Designing a minibinder against RfaH

The binder covers a largely hydrophobic surface on the transcriptional activator RfaH from Alphaproteobacteria. Strands, loops and a helix supply its aromatic and aliphatic side chains, with arginines and a lysine alongside.

Target sequence: MTGWYVVHTQPNGEERARHNLERQGFEVYLPRYLKQRRHARRVELVRRPLFPRYIFVRFDPERAQWRSINGTFGVAHLVSLGERPVTAPNRVIEAIKARHDEDGLVVLNPPQSFRPGQKLEIFDGPLAQQSGLFQRLTDNERVVLLLDLLGRQVPVTVPKDVVAAA

Starting design: EEDEEDEEDEEDRFLILLLAFLLFLWFLDIKARARRKKGGGTPFTEEMMIDFLKDIEWRSNLSPEARKRLVEEFREFIEEEEEEQ

Predicted complex (target, then binder):
């Protein structure tokens, strides 16, 4: 039966595995998300695999030459129990695909579930390197922190994209 | 009343689904290694699941309620795999 199967890749081999499997004619799905990365006090947006070291390949195990997958560059192995390849359930694949934006990236916009009073650090902007206690979200994009400035607690509002747990 | 935040619940359910699936893939790896070592079963505990998940970069903090839902979703993946046998 045609389905999505799970391929475990070599470390950092997700794109290499995708490319080489596609060259063999397999339909491959490699979901990625945008990650903020703090580097030298700057924030960068980088594309990361949603599932590190896993990609998905669509085939019918009764019709495709799927045994060639294990010998493909970038592939460690097709995930199996004994001799049976393991499927990724459609409900997982469908849920991820429903979250793609226009650029084909998976949107991960959970409300940051910061606890009231949780210490957060600001890592970009004019208040960079300051720390404060989380109070609330003002909208889905901004957080209010209590900072200690000159002996006073001051509420400040900053984008949630520039804070992280300290 | 904490359960009345529908938008947060929807996002939490999505993240829980993804994390549960990652746990399932990790469980399969443990199961494959146990088959190579005769008589070597490894107990599967909540502490092991939390330790595995702590290094997932996009993981948000999980409330105790969310962790309970994570275990339920993980078990559902196991049951679906068993039904395919």
């Amino acid at each position: 039966m045609t389905g999505w199967y799970v391929v475990h890749t070599q470390p950092n081999g997700e794109e290499r595995a995708r490319h080489n499997l596609e060259r063999q004619g397999f339909e491959v799905y490699l979901p990625r998300y945008l990650k903020q990365r703090r580097h030298a006090r700057r924030v960068e947006l980088v594309r990361r695999p949603l599932f590190p070291r896993y990609i998905f390949v669509r085939f019918d195990p009764e019709r495709a030459q799927w045994r060639s997958i294990n010998g493909t560059f970038g592939v460690a192995h097709l995930v199996s129990l004994g001799e049976r390849p393991v499927t990724a359930p459609n409900r997982v694949i469908e849920a991820i695909k429903a979250r793609h934006d226009e650029d084909g990236l998976v949107v991960l916009n959970p409300p940051q579930s910061f606890r009231p009073g949780q210490k957060l650090e600001i890592f970009d902007g004019p208040l960079a390197q300051q720390s404060g206690l989380f109070q609330r979200l003002t909208d889905n994009e901004r957080v209010v922190l209590l900072l200690d400035l000159l002996g006073r607690q001051v509420p400040v509002t900053v984008p949630k994209d520039v804070v992280a747990a300290a | 009343e904490e359960d009345e935040e529908d938008e947060e619940d929807e996002e939490d359910r999505f993240l829980i689904l993804l994390l549960a699936f990652l746990l399932f893939l990790w469980f399969l790896d443990i199961k494959a290694r146990a088959r190579r070592k005769k008589g070597g079963g490894t107990p599967f505990t909540e502490e092991m699941m939390i330790d595995f998940l702590k290094d997932i970069e996009w993981r948000s903090n999980l409330s105790p309620e969310a962790r309970k839902r994570l275990v339920e979703e993980f078990r559902e993946f196991i049951e679906e795999e068993e039904e395919e046998q």

The 85-residue binder initially meets this surface with helix 1, helix 3 and the loop after helix 2. All structures here are computer models, and each effect on binding is predicted from them rather than measured. Every variant is built on and compared with the baseline, meaning the best design so far.

1. Problem: What follows from D to L at position 12, F to L at 24, E to K at 57 and F to H at 77? Solution: A large predicted loss, with no reliable pose. The binder's loop residue E57 forms a salt bridge with target K35, which a lysine would probably repel. Binder F77 also covers target P89, R91 and V92, so the charge reversal is only one suspect.

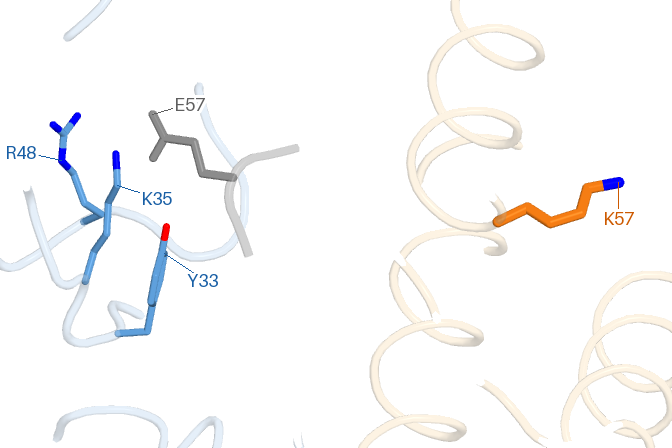
E to K at position 57 is shown with target Y33, K35 and R48, the old side chain gray, the new one orange and target residues blue. Dashes in these pictures mark polar contacts in a single prediction; some don't hold up in repeat predictions, and the text doesn't count them.

2. Problem: How does R to E at position 35, in helix 1, fare? Solution: Predicted binding is essentially unchanged, and the baseline stays. The arginine only grazes target L81 and G82, and the glutamate finds no lasting partner, so charge seems to matter little here.

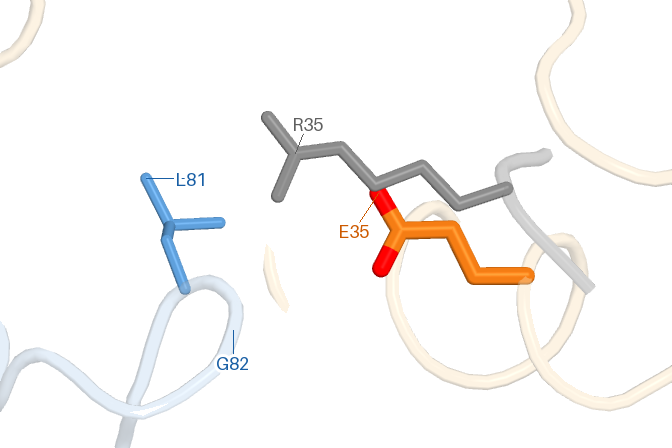
R to E at position 35 appears beside target L81 and G82.

3. Problem: What about E to Q at position 11, L to F at 17, L to P at 18 and E to L at 57? Solution: The set is computed to be strongly unfavorable, and its placement is uncertain. Binder L18 normally rests against target L50, F51 and I96, and proline may distort helix 1 there. The two glutamates also take with them salt bridges to target R99 and K35.

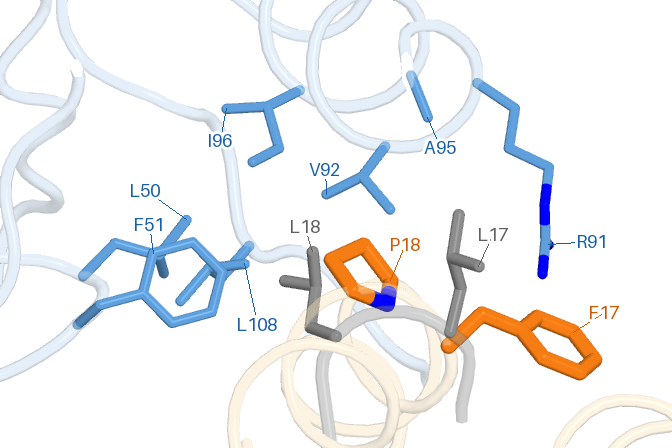
L to P at position 18 and L to F at 17 are drawn with target L50, F51, V92 and I96.

4. Problem: What is the effect of D to N at position 12 with L to F at 15? Solution: This is a far poorer predicted binder, lacking a dependable pose. In helix 1, D12 has no consistent partner, while L15 lies against target P110. The phenyl ring may be too bulky, but the two mutations cannot be separated.

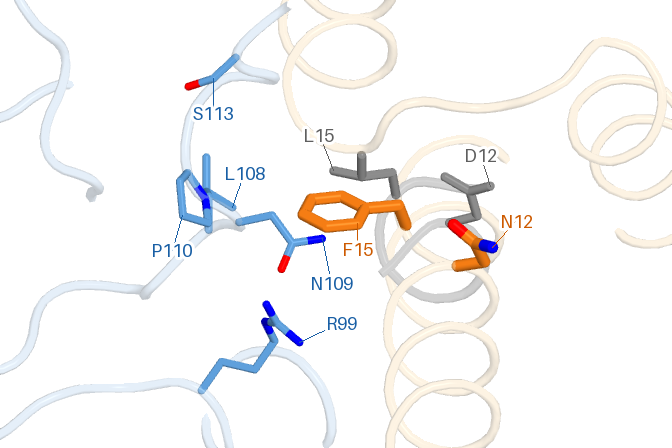
L to F at position 15 and D to N at 12 are shown with target R99, L108, N109 and P110.

5. Problem: How do E to W at position 73 and E to D at 76, both in helix 3, perform? Solution: They give a predicted gain and enter the baseline. Binder E73 gives up its salt bridge to target R91, and neither new residue keeps a regular contact. The pose shifts, bringing binder L22 onto target Y54 and binder I56 onto target P52, while some packing on target F51, L81 and P89 disappears. The benefit may therefore be indirect.

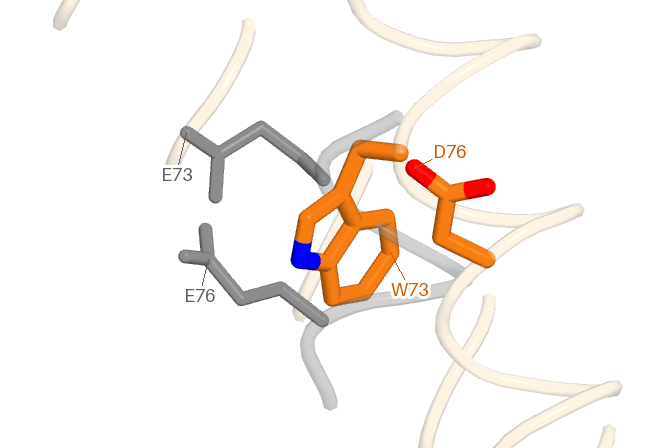
E to W at position 73 and E to D at 76 have no target residue near enough to draw.

6. Problem: What does E to S at position 57 do? Solution: It brings a large predicted loss and leaves the pose unresolved. In the baseline, this loop glutamate hydrogen-bonds to target Y33 and lies along target K35. Serine is probably too short to do the same, and it has no charge to complement the lysine.

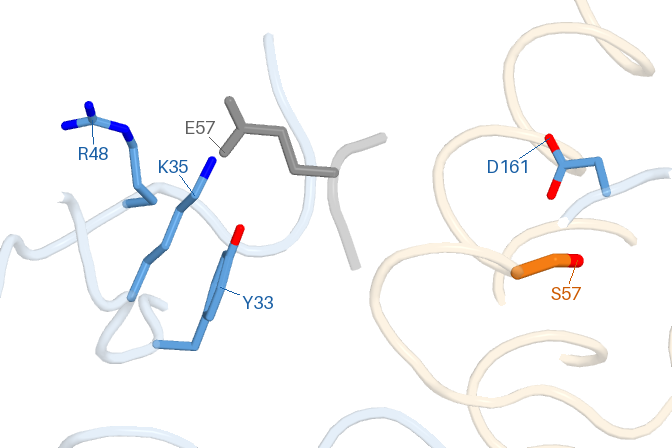
E to S at position 57 is pictured with target Y33, K35, R48 and D161.

7. Problem: How does L to A at position 17 compare with the baseline? Solution: It is a much poorer predicted binder. Leucine reaches from helix 1 to target V92, whereas alanine makes no sustained contact. A lone methyl group apparently leaves this hydrophobic spot uncovered.

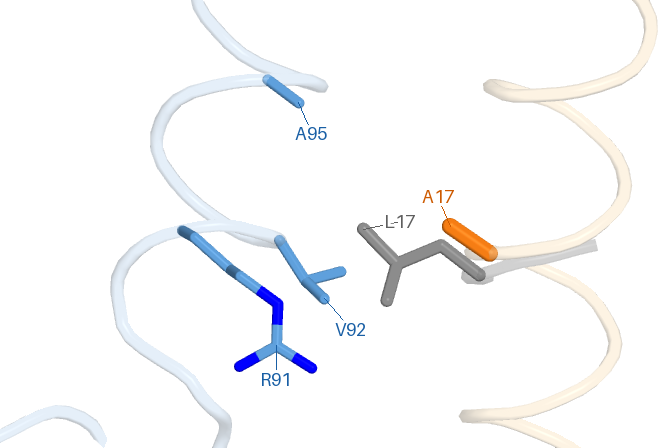
L to A at position 17 is shown near target R91, V92 and A95.

8. Problem: What comes of F to Y at position 21 with W to K at 58? Solution: The pair is computed to be highly unfavorable, with no trustworthy pose. Binder F21 sits among target F56, A88, P89 and V92, where a hydroxyl may be costly to bury. Binder W58 covers target Y33, L50 and L108 and hydrogen-bonds to the L50 backbone, a combination lysine is unlikely to reproduce. Either mutation could be responsible.

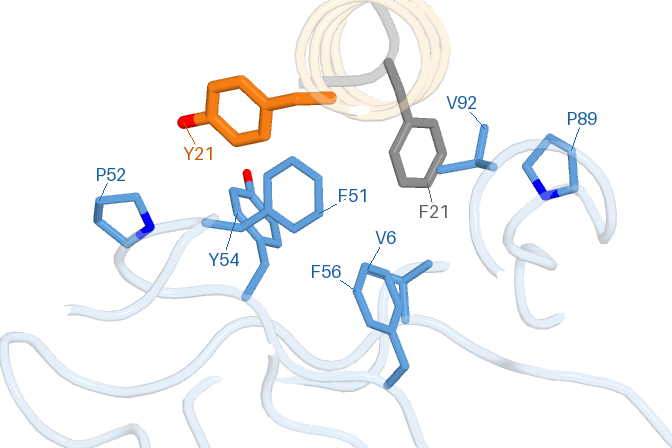
F to Y at position 21 is drawn among target residues including F51, F56, P89 and V92.

9. Problem: What happens with L to V at position 15? Solution: The result is a predicted loss. Leucine's light touch on target L108 vanishes, and packing elsewhere along helix 1 rearranges. Valine's shorter reach and weaker preference for helices may both contribute.

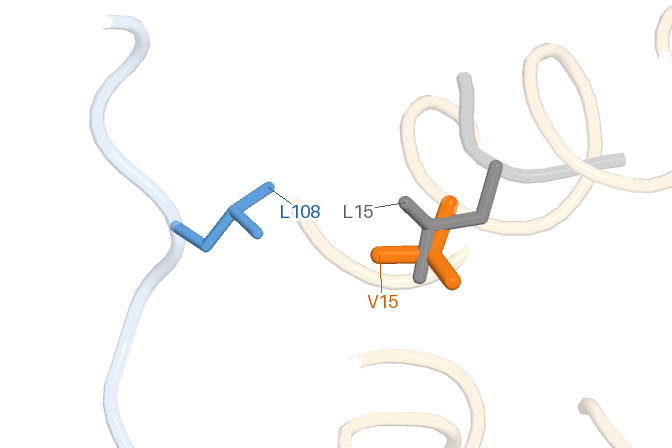
L to V at position 15 appears with target L108.

10. Problem: How do L to P at position 18 and R to K at 67 fare together? Solution: They produce a large predicted loss. Proline still meets target F51 but loses leucine's contacts with target L50 and I96. Binder K67, in helix 3, gains a salt bridge to target D161, so the helix-breaking proline is the likelier cause.

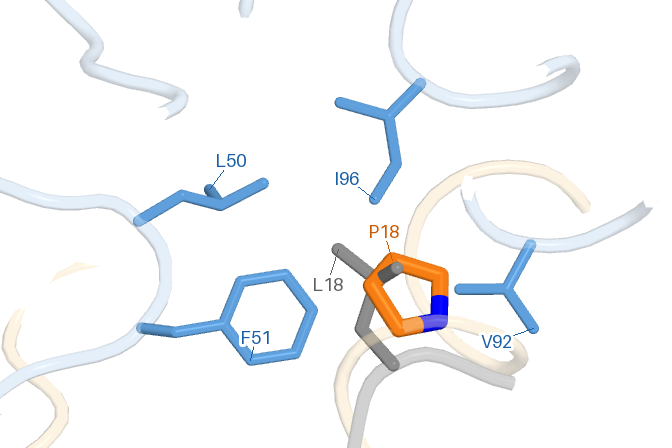
L to P at position 18 is shown with target L50, F51, V92 and I96.

11. Problem: What results from E to D at position 11, L to F at 15, L to W at 25 and L to I at 28? Solution: This variant is a far poorer predicted binder. Binder W25 keeps target V6 but trades Y54 for F56 and A88. In the shifted pose, binder F21 loses those same two partners and binder L18 leaves target L50. Tryptophan may be crowding its neighbor, although no mutation is isolated.

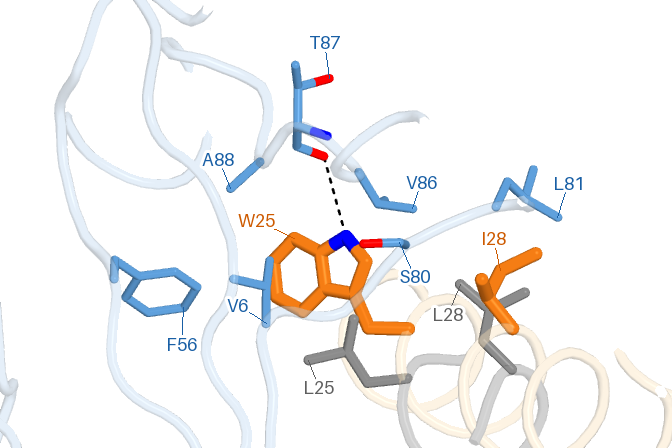
L to W at position 25 and L to I at 28 are pictured with target V6, F56, V86 and A88.

12. Problem: What is the outcome of L to F at position 18? Solution: It is computed to be strongly unfavorable, and the binder cannot be placed with confidence. Phenylalanine is hydrophobic too, which suggests that the space among target L50, F51 and I96 selects for leucine's size and shape.

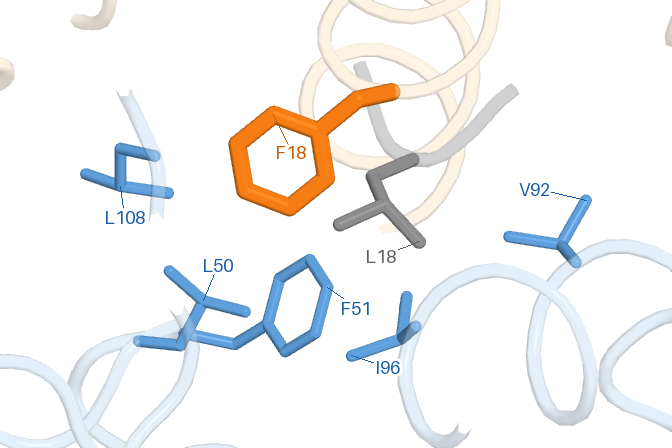
L to F at position 18 is drawn with target L50, F51, V92, I96 and L108.

13. Problem: How does L to S at position 28 perform? Solution: It makes a poorer predicted binder. Serine still touches target V86 but offers less nonpolar surface. Despite some new packing elsewhere, binder F14 loses target A95 and binder L17 loses target V92, so the leucine may help seat helix 1 as a whole.

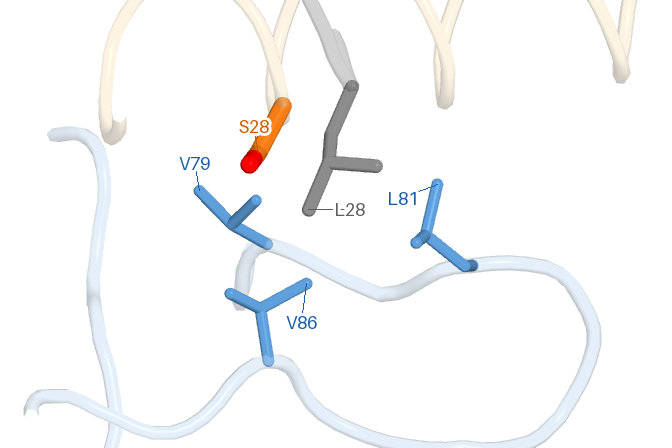
L to S at position 28 appears beside target V79, L81 and V86.

14. Problem: What follows from W to E at position 26, in helix 1? Solution: The mutation is computed to be favorable and is carried forward. Both side chains merely brush target Y54, so local contacts do not explain the result. Farther away, binder I50 now meets target F123 and D124, and binder S63 meets target Q112.

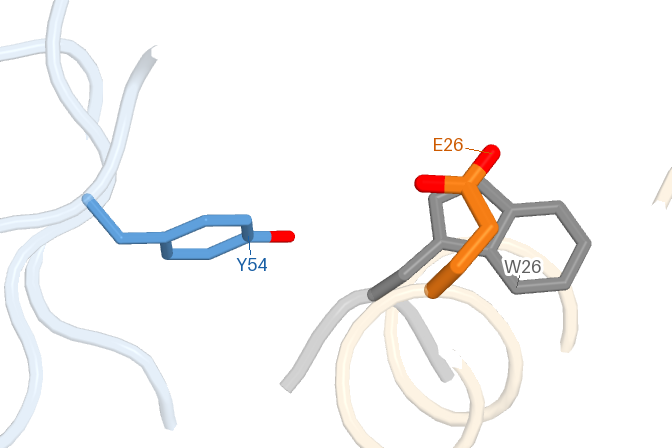
W to E at position 26 is shown with target Y54.

15. Problem: What about E to G at position 11, L to Y at 22, R to E at 35 and K to R at 37? Solution: A predicted gain, and all four join the baseline. Binder Y22 retains leucine's packing on target F51 and Y54, adds P52 and hydrogen-bonds to R53. Binder E35 reaches target L81, binder R37 has no regular partner, and glycine forfeits the salt bridge to target R99. Tyrosine's ring and hydroxyl plausibly suit this partly polar site, but the credit belongs to the set.

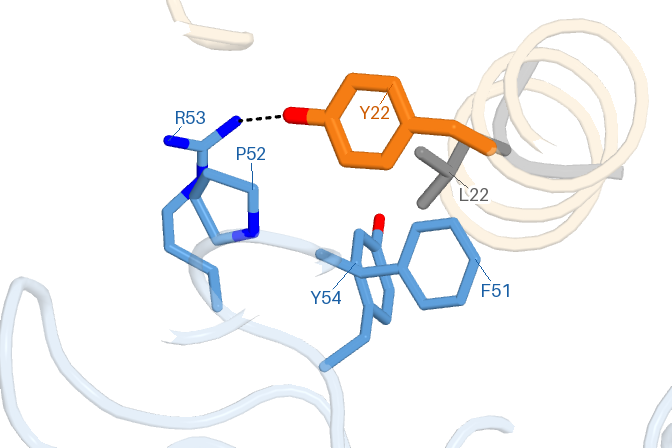
L to Y at position 22 is pictured with target F51, P52, R53 and Y54.

16. Problem: What is the effect of D to V at position 12 with D to E at 76? Solution: The pair is a much poorer predicted binder. Binder D12 only skims target N109, and position 76 has no stable contact before or after. Yet the pose shifts: binder L18 leaves target F51, and target R53 loses its hydrogen bond to binder Y22 and a salt bridge that binder E26 makes in the baseline. The mutated residues' own contacts do not explain this movement.

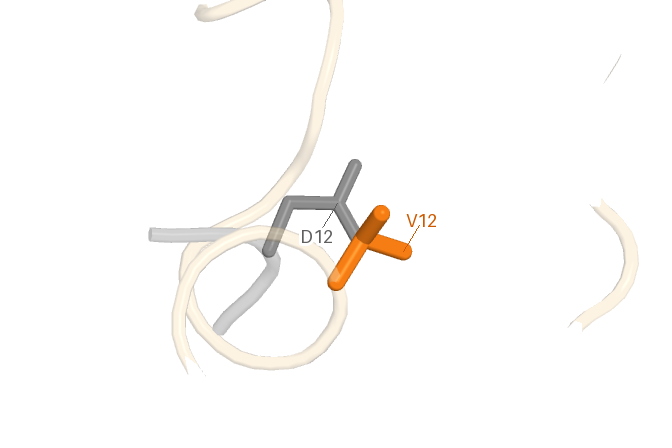
D to V at position 12 is shown with no target residue in drawing range.

17. Problem: How does D to L at position 55, in helix 2, fare? Solution: There is a large predicted loss, and no convincing pose emerges. The aspartate forms a salt bridge with target R53. Leucine cannot, and presumably puts a nonpolar group where a countercharge is preferred.

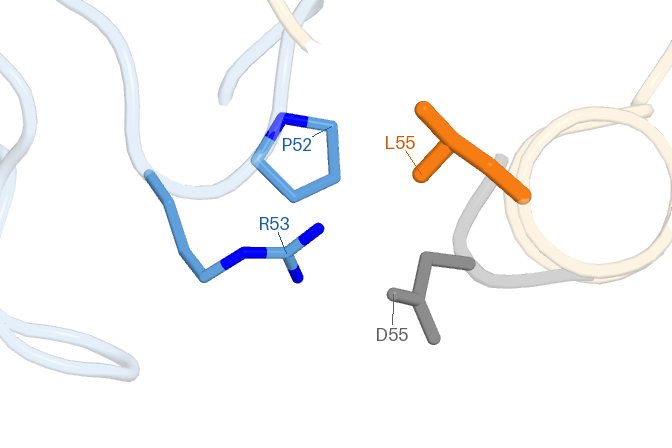
D to L at position 55 appears with target P52 and R53.

18. Problem: What comes of G to P at position 11, L to I at 28, R to E at 33 and E to D at 57? Solution: The combination is computed to be highly unfavorable. Binder D57 keeps the salt bridge to target K35 but loses another to R48 and the hydrogen bond to Y33. Binder P11 and I28 add contacts with target N109 and L81 respectively, while position 33 loses a faint one with target H77. Aspartate's shorter reach is a plausible cause, though it is not tested alone.

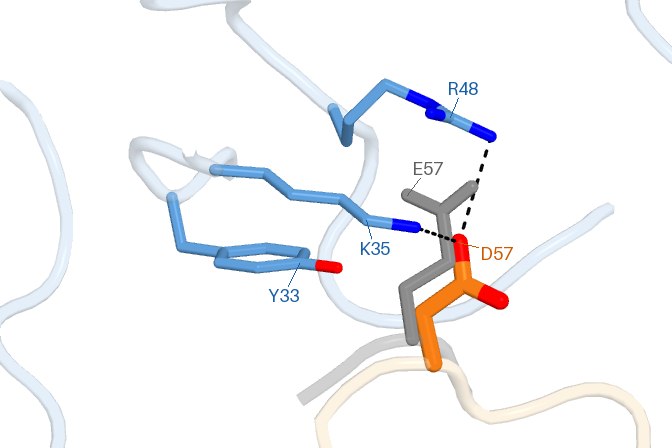
E to D at position 57 is drawn with target Y33, K35 and R48.

The best design overall is variant 15, a far better predicted binder than the start. It carries E to G at position 11, L to Y at 22, W to E at 26, R to E at 35, K to R at 37, E to W at 73 and E to D at 76.

Final sequence: EEDEEDEEDEGDRFLILLLAFYLFLEFLDIKARAERRKGGGTPFTEEMMIDFLKDIEWRSNLSPEARKRLVEWFRDFIEEEEEEQ

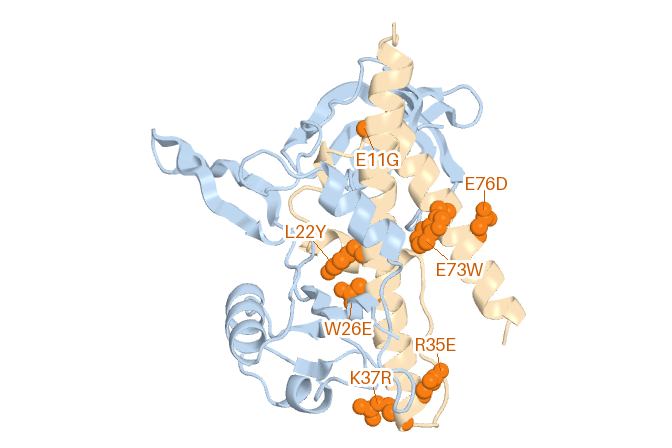
The whole final complex shows the target in pale blue and the binder in pale orange, with side chains that differ from the start as orange spheres.

The predictions favor a closely fitted hydrophobic face on helix 1. Binder F14, L17, L18, F21 and L25 together cover target V6, L50, F51, F56, V92 and I96. Single mutations support leucine at binder positions 17 and 18 most strongly, and also at 15 and 28. The roles of the other hydrophobic positions rest on modelled contacts or combined mutations.

Beside this face, the models favor acids that reach the target's basic residues: aspartate at binder position 55 for target R53, and glutamate at 57 for target K35, R48 and neighboring Y33. Binder Y22 and E26 also engage target R53, while binder W58 supplies a broad ring and a hydrogen bond at target L50. Helices 2 and 3 extend the interface over target F123.

The predictions argue against proline or phenylalanine at binder position 18, smaller side chains at 15, 17 and 28, and removal of the acids at 55 and 57. Salt bridges are not all equally valuable, however, since those from binder positions 11 and 73 disappear in variants with better predicted binding.